# A minibinder for a bacterial ABC transporter ATP-binding protein

The starting design was an 82-residue minibinder set against a bacterial ABC transporter ATP-binding protein, possibly just one domain of it. All structures and outcomes here were computed, not measured in an assay.

Target: MSYIIDMVNVNKSYSIGNESLHVLKDINFKVEQGEFVSVLGPSGSGKSTLMNIIGCMDSLDEGSYNLDGNSIEHLRDDDLALVRNEKIGFIFQKYHLIPKYSVIQNVMMPLLIRGVGRDVAFEKAKDKLKMVGLEDRIKHKPNELSGGQQQRVAVARALVSNPAILLADEP

Starting design: EILIITSKELEKNGLKIPKFNPFENSDGEYGPIALAIDIANIFGVVVIVILEITKEQEDELKSLLKKKDYKGVFELLEEISR

Co-folded model of the target and the binder:
Amino acid sequence: MSYIIDMVNVNKSYSIGNESLHVLKDINFKVEQGEFVSVLGPSGSGKSTLMNIIGCMDSLDEGSYNLDGNSIEHLRDDDLALVRNEKIGFIFQKYHLIPKYSVIQNVMMPLLIRGVGRDVAFEKAKDKLKMVGLEDRIKHKPNELSGGQQQRVAVARALVSNPAILLADEP
Amino acid sequence: EILIITSKELEKNGLKIPKFNPFENSDGEYGPIALAIDIANIFGVVVIVILEITKEQEDELKSLLKKKDYKGVFELLEEISR
């Protein structure tokens, strides 16, 4: 079985003033499809740095990172952004739904930004909203939904592009 | 220091994580950990949750892991994430 995430000896440092801060030290871990993973640490432990590397928002300094068959460690920013758009979905504690857009429009947005045609984006978004039990509310606005329903819209939006990984930052 | 806990590791060590679809019959919010596990199972996607912990919570998690109290680990993760 291949891994969705395969990190070997991942290291990351930053220059802060006259000092070098070695934030990630020989991080190793492997994750299979369908796994839940918790990443825990105190303030300043580097967990946000690890999240940014996993999510293809920042690069590693040493080691290797294979994401769903893609070797990340040597990608230029443009190629890294393409992998991020294809493989990574983000969900945050605050749902950040666009209040002026309907439920269906909020879920369609990641696909429209990628250049997917509106009819295709609509059908894909509708399918995801059905999977989270909101098929009957696609025309509603976010403020017409309960908190739990807003949470489900955000989940549908994060999954509409069929990512390999869903990242949730819950500070 | 970063601590990583995976569902595969917990299941390999005997934890039986409940599996249900929270989207079928509820308008309420679910705990973040239970939701993450359900999303991973339902959609076949990797779900990664990032949690800040205190030194006390870190020590408690390590103690629970050493004792193989994986239900305790899950419950503490839910408490931390709220």

Both binder strands paired with target strands. The first ran along the target's Phe36 to Leu40, while the second lay between that stretch and the target's Leu166 to Glu170. The binder's second helix covered the target's Phe36 and Val155, and the loop before it reached the target's Arg152. Each trial edited the baseline, meaning the best design so far.

## The second helix and its surroundings

Trial 1 introduced Pro32Ala, and the result was a predicted improvement in binding. Neither residue held a steady target contact at this position in the second helix. Elsewhere, the binder's Ser7 and Asp27 gained hydrogen bonds to the target's Glu35 and Gly148, although a few strand-side contacts disappeared. Alanine restores the backbone NH that proline lacks, so it may have helped the helix settle. This design became the baseline.

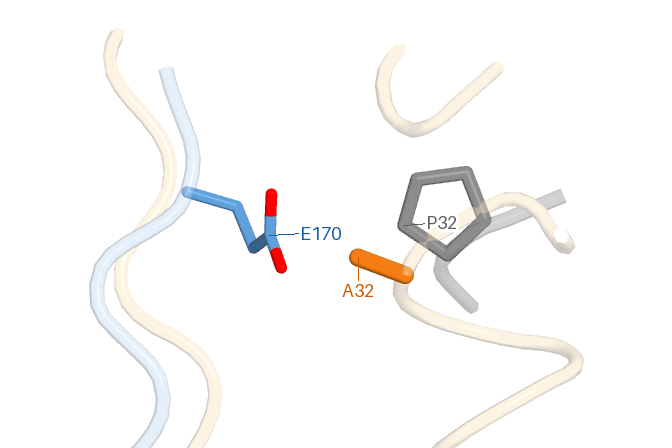
Pro32Ala beside the target's Glu170, with the old side chain gray, the new one orange and the target blue. Here and below, any dashes link polar atoms that lie close in one sampled model; the text goes by what most predictions agree on, which may be fewer bonds.

In trial 2, Leu3Phe + Gly28Ser + Val46Met likely left complex formation unaffected. The binder's Phe3 kept its hold on the target's Leu40, and loop position 28 still only grazed the target. In the second strand, Met46 reached the target's Ile5 and Glu35 but lost a backbone bond to Ala164, perhaps an even trade. The baseline stayed.

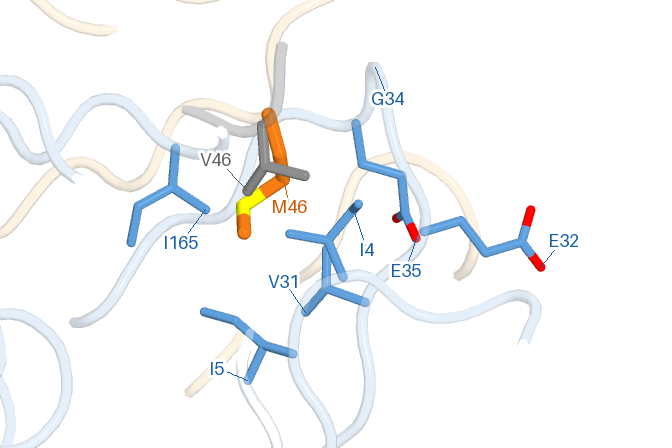
Val46Met among the target's Ile4, Ile5, Val31, Glu35 and Ile165.

With Asp27Glu + Leu35Ala + Phe43Ile in place, trial 3 underperformed the baseline in the prediction and was dropped. Loop position 27 lost its hydrogen bonds to the target's Ser146 and Gly148. In the helix, Ala35 no longer reached the target's Gln151 and Val155, while Ile43 kept Met131 but lost Val132 and Leu159. Smaller side chains plausibly left this largely hydrophobic patch underfilled, though no edit could be blamed individually.

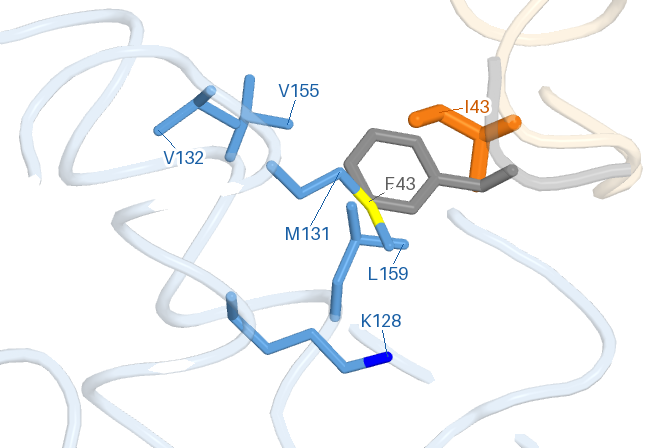
Phe43Ile near the target's Met131, Val132 and Leu159.

Trial 4 introduced Ala40Ser and brought no predicted shift in binding. This helix position went from brushing the target's Gly34 to Phe36 to resting on Gly34. Serine was apparently small enough to fit, but its hydroxyl found no target partner. Alanine stayed.

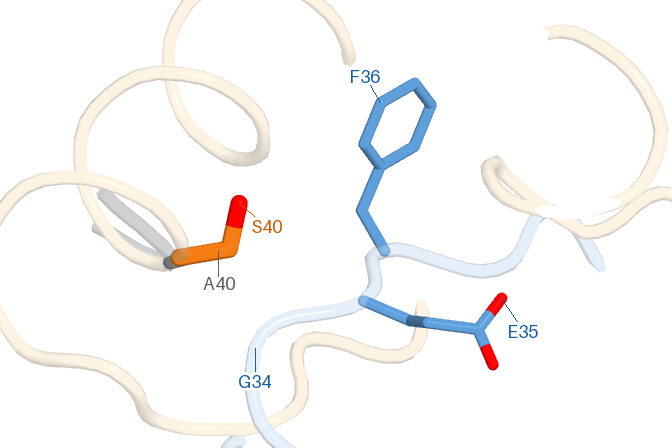
Ala40Ser beside the target's Gly34, Glu35 and Phe36.

## The first strand, the long loop and the target's Phe36

In trial 5, Leu3Ile + Pro22Val + Ser26Pro likely favored complex formation. The binder's Ile3 kept the packing and backbone bond with the target's Leu40. In the loop, Pro26 gave up serine's backbone bond to the target's Arg152, and Asp27 lost its bonds to Ser146 and Gly148. However, the binder's Val22 and Asn25 both gained backbone bonds to that arginine. Moving the proline may have reshaped the loop around it, although the edits were not separated here. All three entered the baseline.

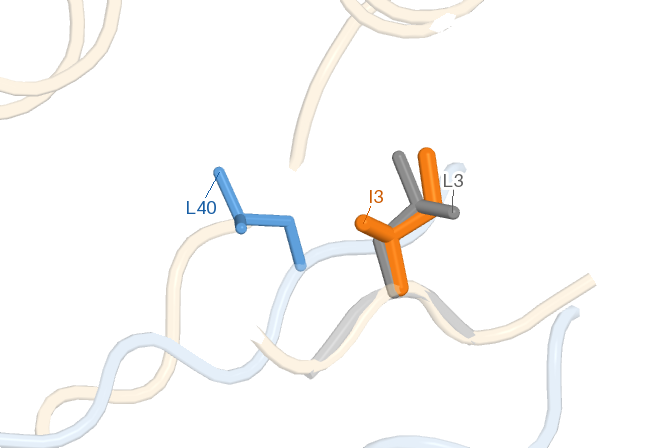
Leu3Ile against the target's Leu40.

With Ile3Phe in place, trial 6 matched the baseline in predicted binding. The backbone bond and packing against the target's Leu40 both persisted. As leucine had made the same contacts, this strand position seemed to accept several large hydrophobic residues. Isoleucine was retained.

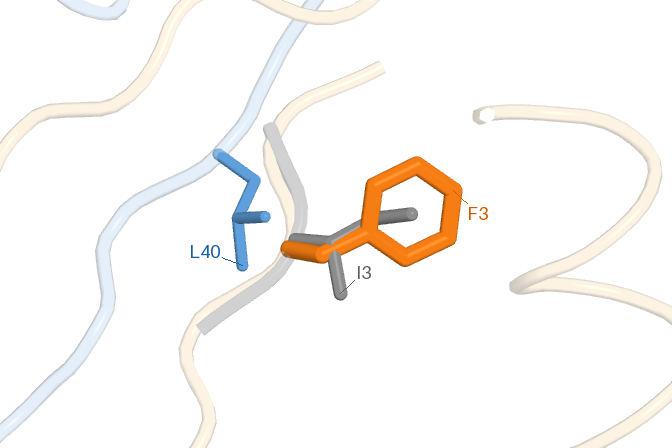
Ile3Phe against the target's Leu40.

Trial 7 introduced Ile37Val, with no change in expected binding. The shorter helix side chain still lay against the target's Phe36. The binder's Ile33 left that ring while Ala36 and Phe74 joined it, suggesting that neighbors could share the job of covering it. The edit was not kept.

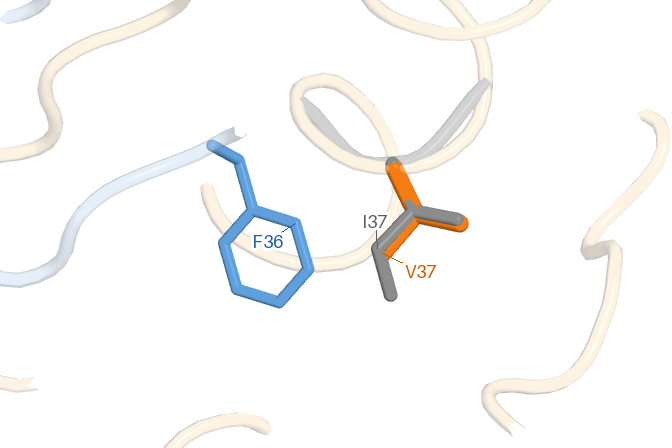
Ile37Val beside the target's Phe36.

## The second strand and the flanking loops

In trial 8, Val45Leu + Val47Thr + Ile48Leu likely disfavored complex formation. Just before the second strand, position 45 shifted from the target's Leu159 to Leu166. The binder's Thr47 touched the target's Phe36 instead of Leu166, and Leu48 traded the target's Ile5 and Leu167 for Val39. The backbone bonds of both strand positions survived, so poorer side-chain fit was a plausible cause, perhaps including a hydroxyl placed among hydrophobic groups. The baseline stood.

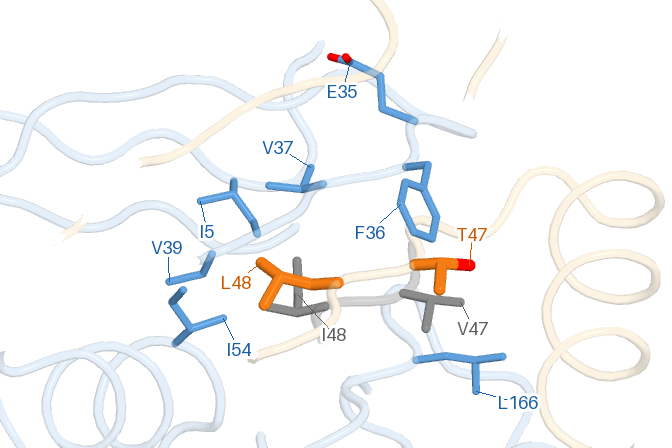
Ile48Leu and Val47Thr among the target's Phe36, Val37, Val39, Ile54 and Leu166.

With Glu24Leu in place, trial 9 was predicted to equal the baseline. Both loop residues merely skimmed the target's Arg152, and removing the negative charge had no evident cost. Glutamate remained.

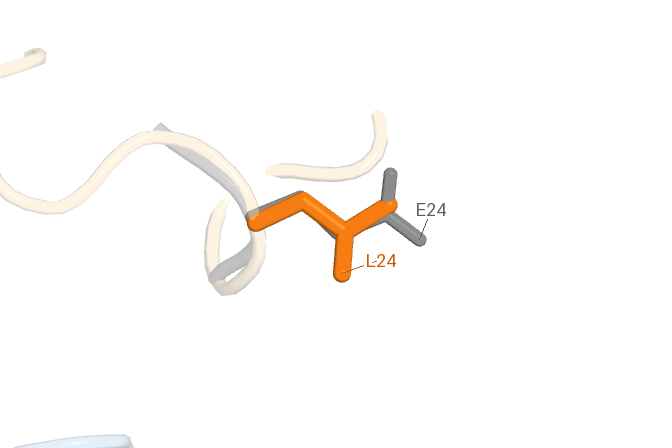
Glu24Leu, with no target residue near enough to be drawn.

Trial 10 introduced Glu29Asp, and computed binding held steady. The shorter loop side chain lost touch with the target's Gly147, and the binder's Tyr30 lost a backbone bond to the target's Gln151. Added packing by the binder's Phe43 may have compensated. The edit was set aside.

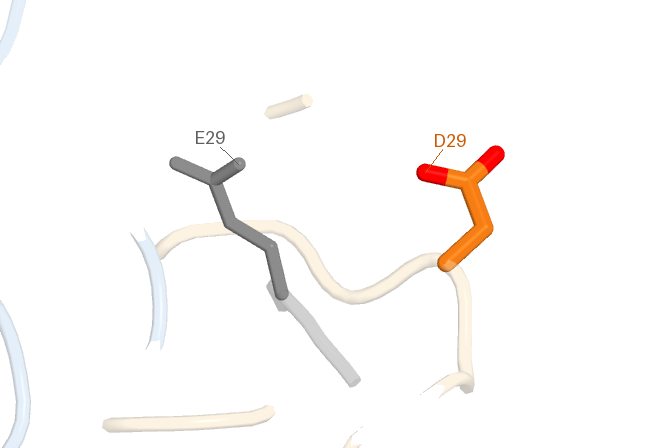
Glu29Asp, with the old binder laid onto the new pose and no target residue close enough to draw.

In trial 11, Ile2Leu + Val45Trp + Ile53His likely worked against complex formation and was discarded. Near the binder's N-terminus, Leu2 lost the target's Leu50. Just past the second strand, His53 lost the target's Pro42 and replaced the backbone-to-backbone bond to Gly41 with a side-chain one. The binder's Leu51 also lost its bond to that glycine. Although the binder's Trp45 added contacts with the target's Pro163 and Ala164, the strand pairing may have frayed at its end. No single edit was isolated.

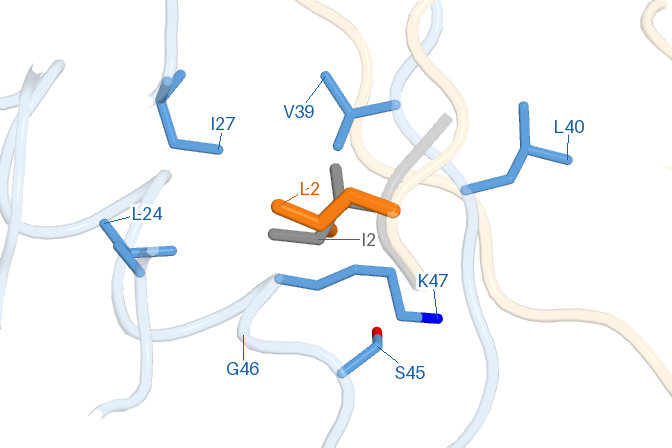
Ile2Leu near the target's Leu24, Ile27, Ser45, Gly46 and Lys47.

With Pro26Ser + Ile48Leu + Glu52Asn in place, trial 12 drew level with the baseline in the prediction and was not adopted. The binder's Ser26 only grazed the target, and Asn52 replaced a salt bridge to the target's Lys47 with a hydrogen bond. This time the binder's Leu48 kept the target's Leu167, suggesting that the decline in trial 8 depended on the other edits there.

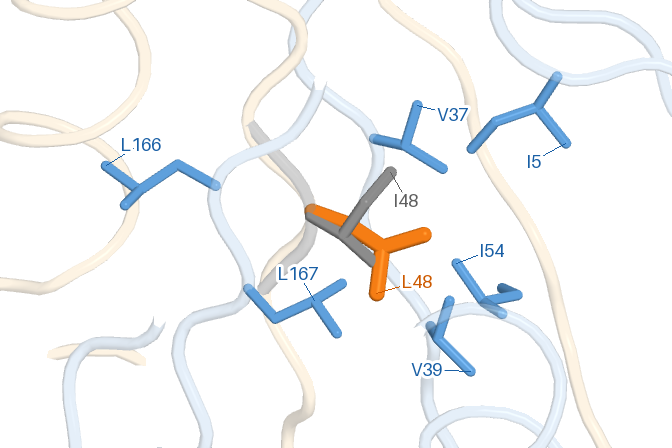
Ile48Leu among the target's Ile5, Val37, Val39, Ile54 and Leu167.

Trial 13 introduced Glu29Asn and produced no predicted shift. Like aspartate, asparagine lost contact with the target's Gly147, so neither length nor charge seemed important at this loop position. The baseline was unchanged.

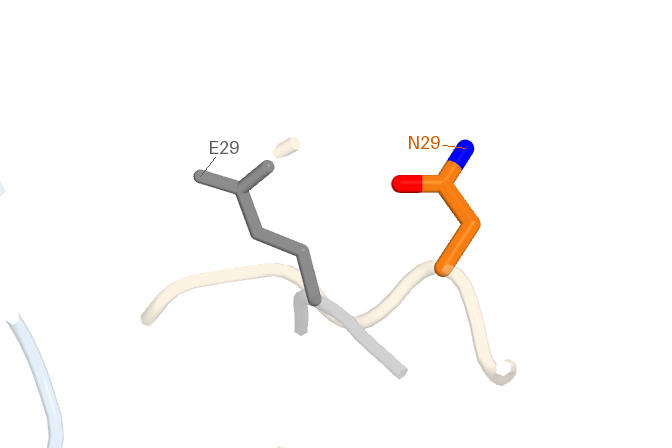
Glu29Asn, with the old binder laid onto the new pose and no target residue within drawing range.

In trial 14, Ile53Thr likely made no difference to complex formation. Threonine lost packing on the target's Gly41 and Pro42, but kept the backbone bond to Gly41 and added a side-chain one. Compared with histidine in trial 11, this hinted that the backbone pairing mattered more than hydrophobic bulk. Isoleucine stayed.

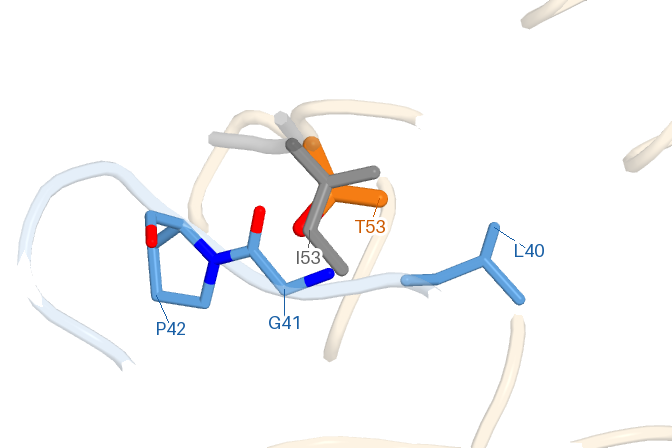
Ile53Thr beside the target's Leu40, Gly41 and Pro42.

With Pro26Ser alone in place, trial 15 matched the baseline's predicted binding, and proline was kept. The binder's Ser26 regained its backbone bond to the target's Arg152 as Asn25 lost one, and the binder's Asp27 recovered its earlier bonds. The gain in trial 5 therefore probably came from Pro22Val, Leu3Ile or both.

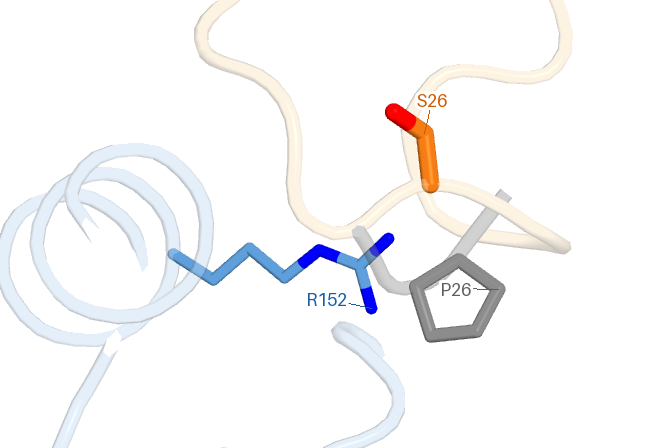
Pro26Ser beside the target's Arg152.

Trial 16 introduced Ile39Val + Gly44Asn + Ile48Val, leaving expected binding where it was. In the helix, Val39 loosened its contact with the target's Val155 and Leu166, while in the next loop Asn44 added packing on the target's Gln33. The binder's Val48 lost the target's Ile5 but kept its other contacts. These modest changes may have balanced, and none was carried forward.

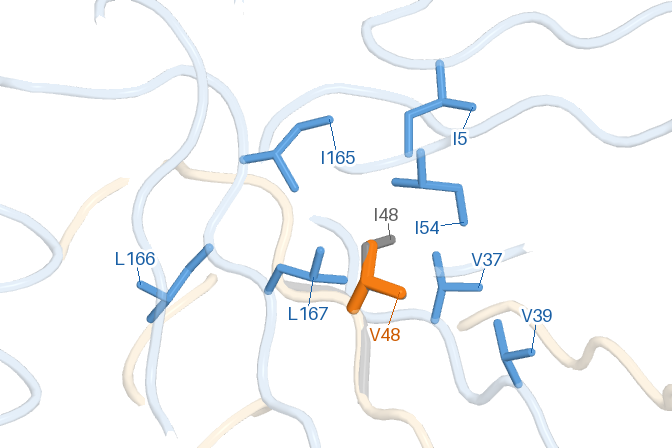
Ile48Val among the target's Ile5, Val37, Ile54 and Leu167.

## The interface as a whole

The best design came from trial 5 and carried Leu3Ile + Pro22Val + Ser26Pro + Pro32Ala. It was predicted to bind far better than the start, with a confidently modelled interface.

Final design: EIIIITSKELEKNGLKIPKFNVFENPDGEYGAIALAIDIANIFGVVVIVILEITKEQEDELKSLLKKKDYKGVFELLEEISR

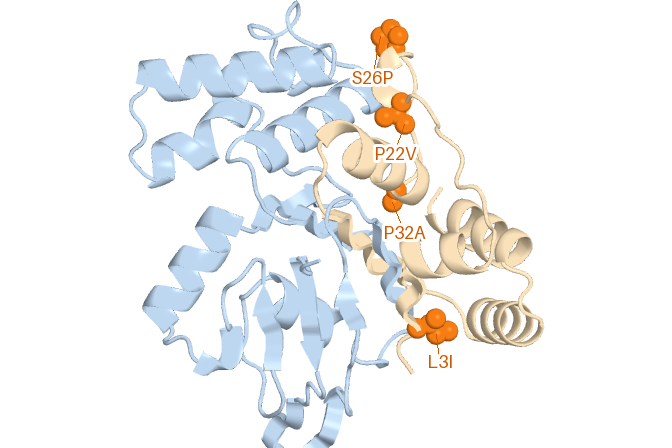
The final complex, with the target pale blue, the binder pale orange and side chains that differ from the start as orange spheres.

The predictions favored a binder built on strand pairing, with positions 3 to 7 and 46 to 53 supplying backbone hydrogen bonds. Hydrophobic side chains suited binder positions 3 and 46 to 51, with latitude at 3, 46 and 48. The binder's Leu35 and Phe43 gave bulk against the target's Val155, Met131 and Leu159, while Ile33 and Ile37 helped cover the target's Phe36. Alanine was preferred to proline at binder position 32, and the favored loop, containing Val22, offered its backbone to the target's Arg152. Binder positions 24, 26 and 29 were tolerant.

The changes to avoid were seen only in combinations: shrinking binder positions 35 and 43 while altering 27, repacking 45, 47 and 48 with a polar residue at 47, and altering 2, 45 and 53 in a way that broke the backbone pairing with the target's Gly41.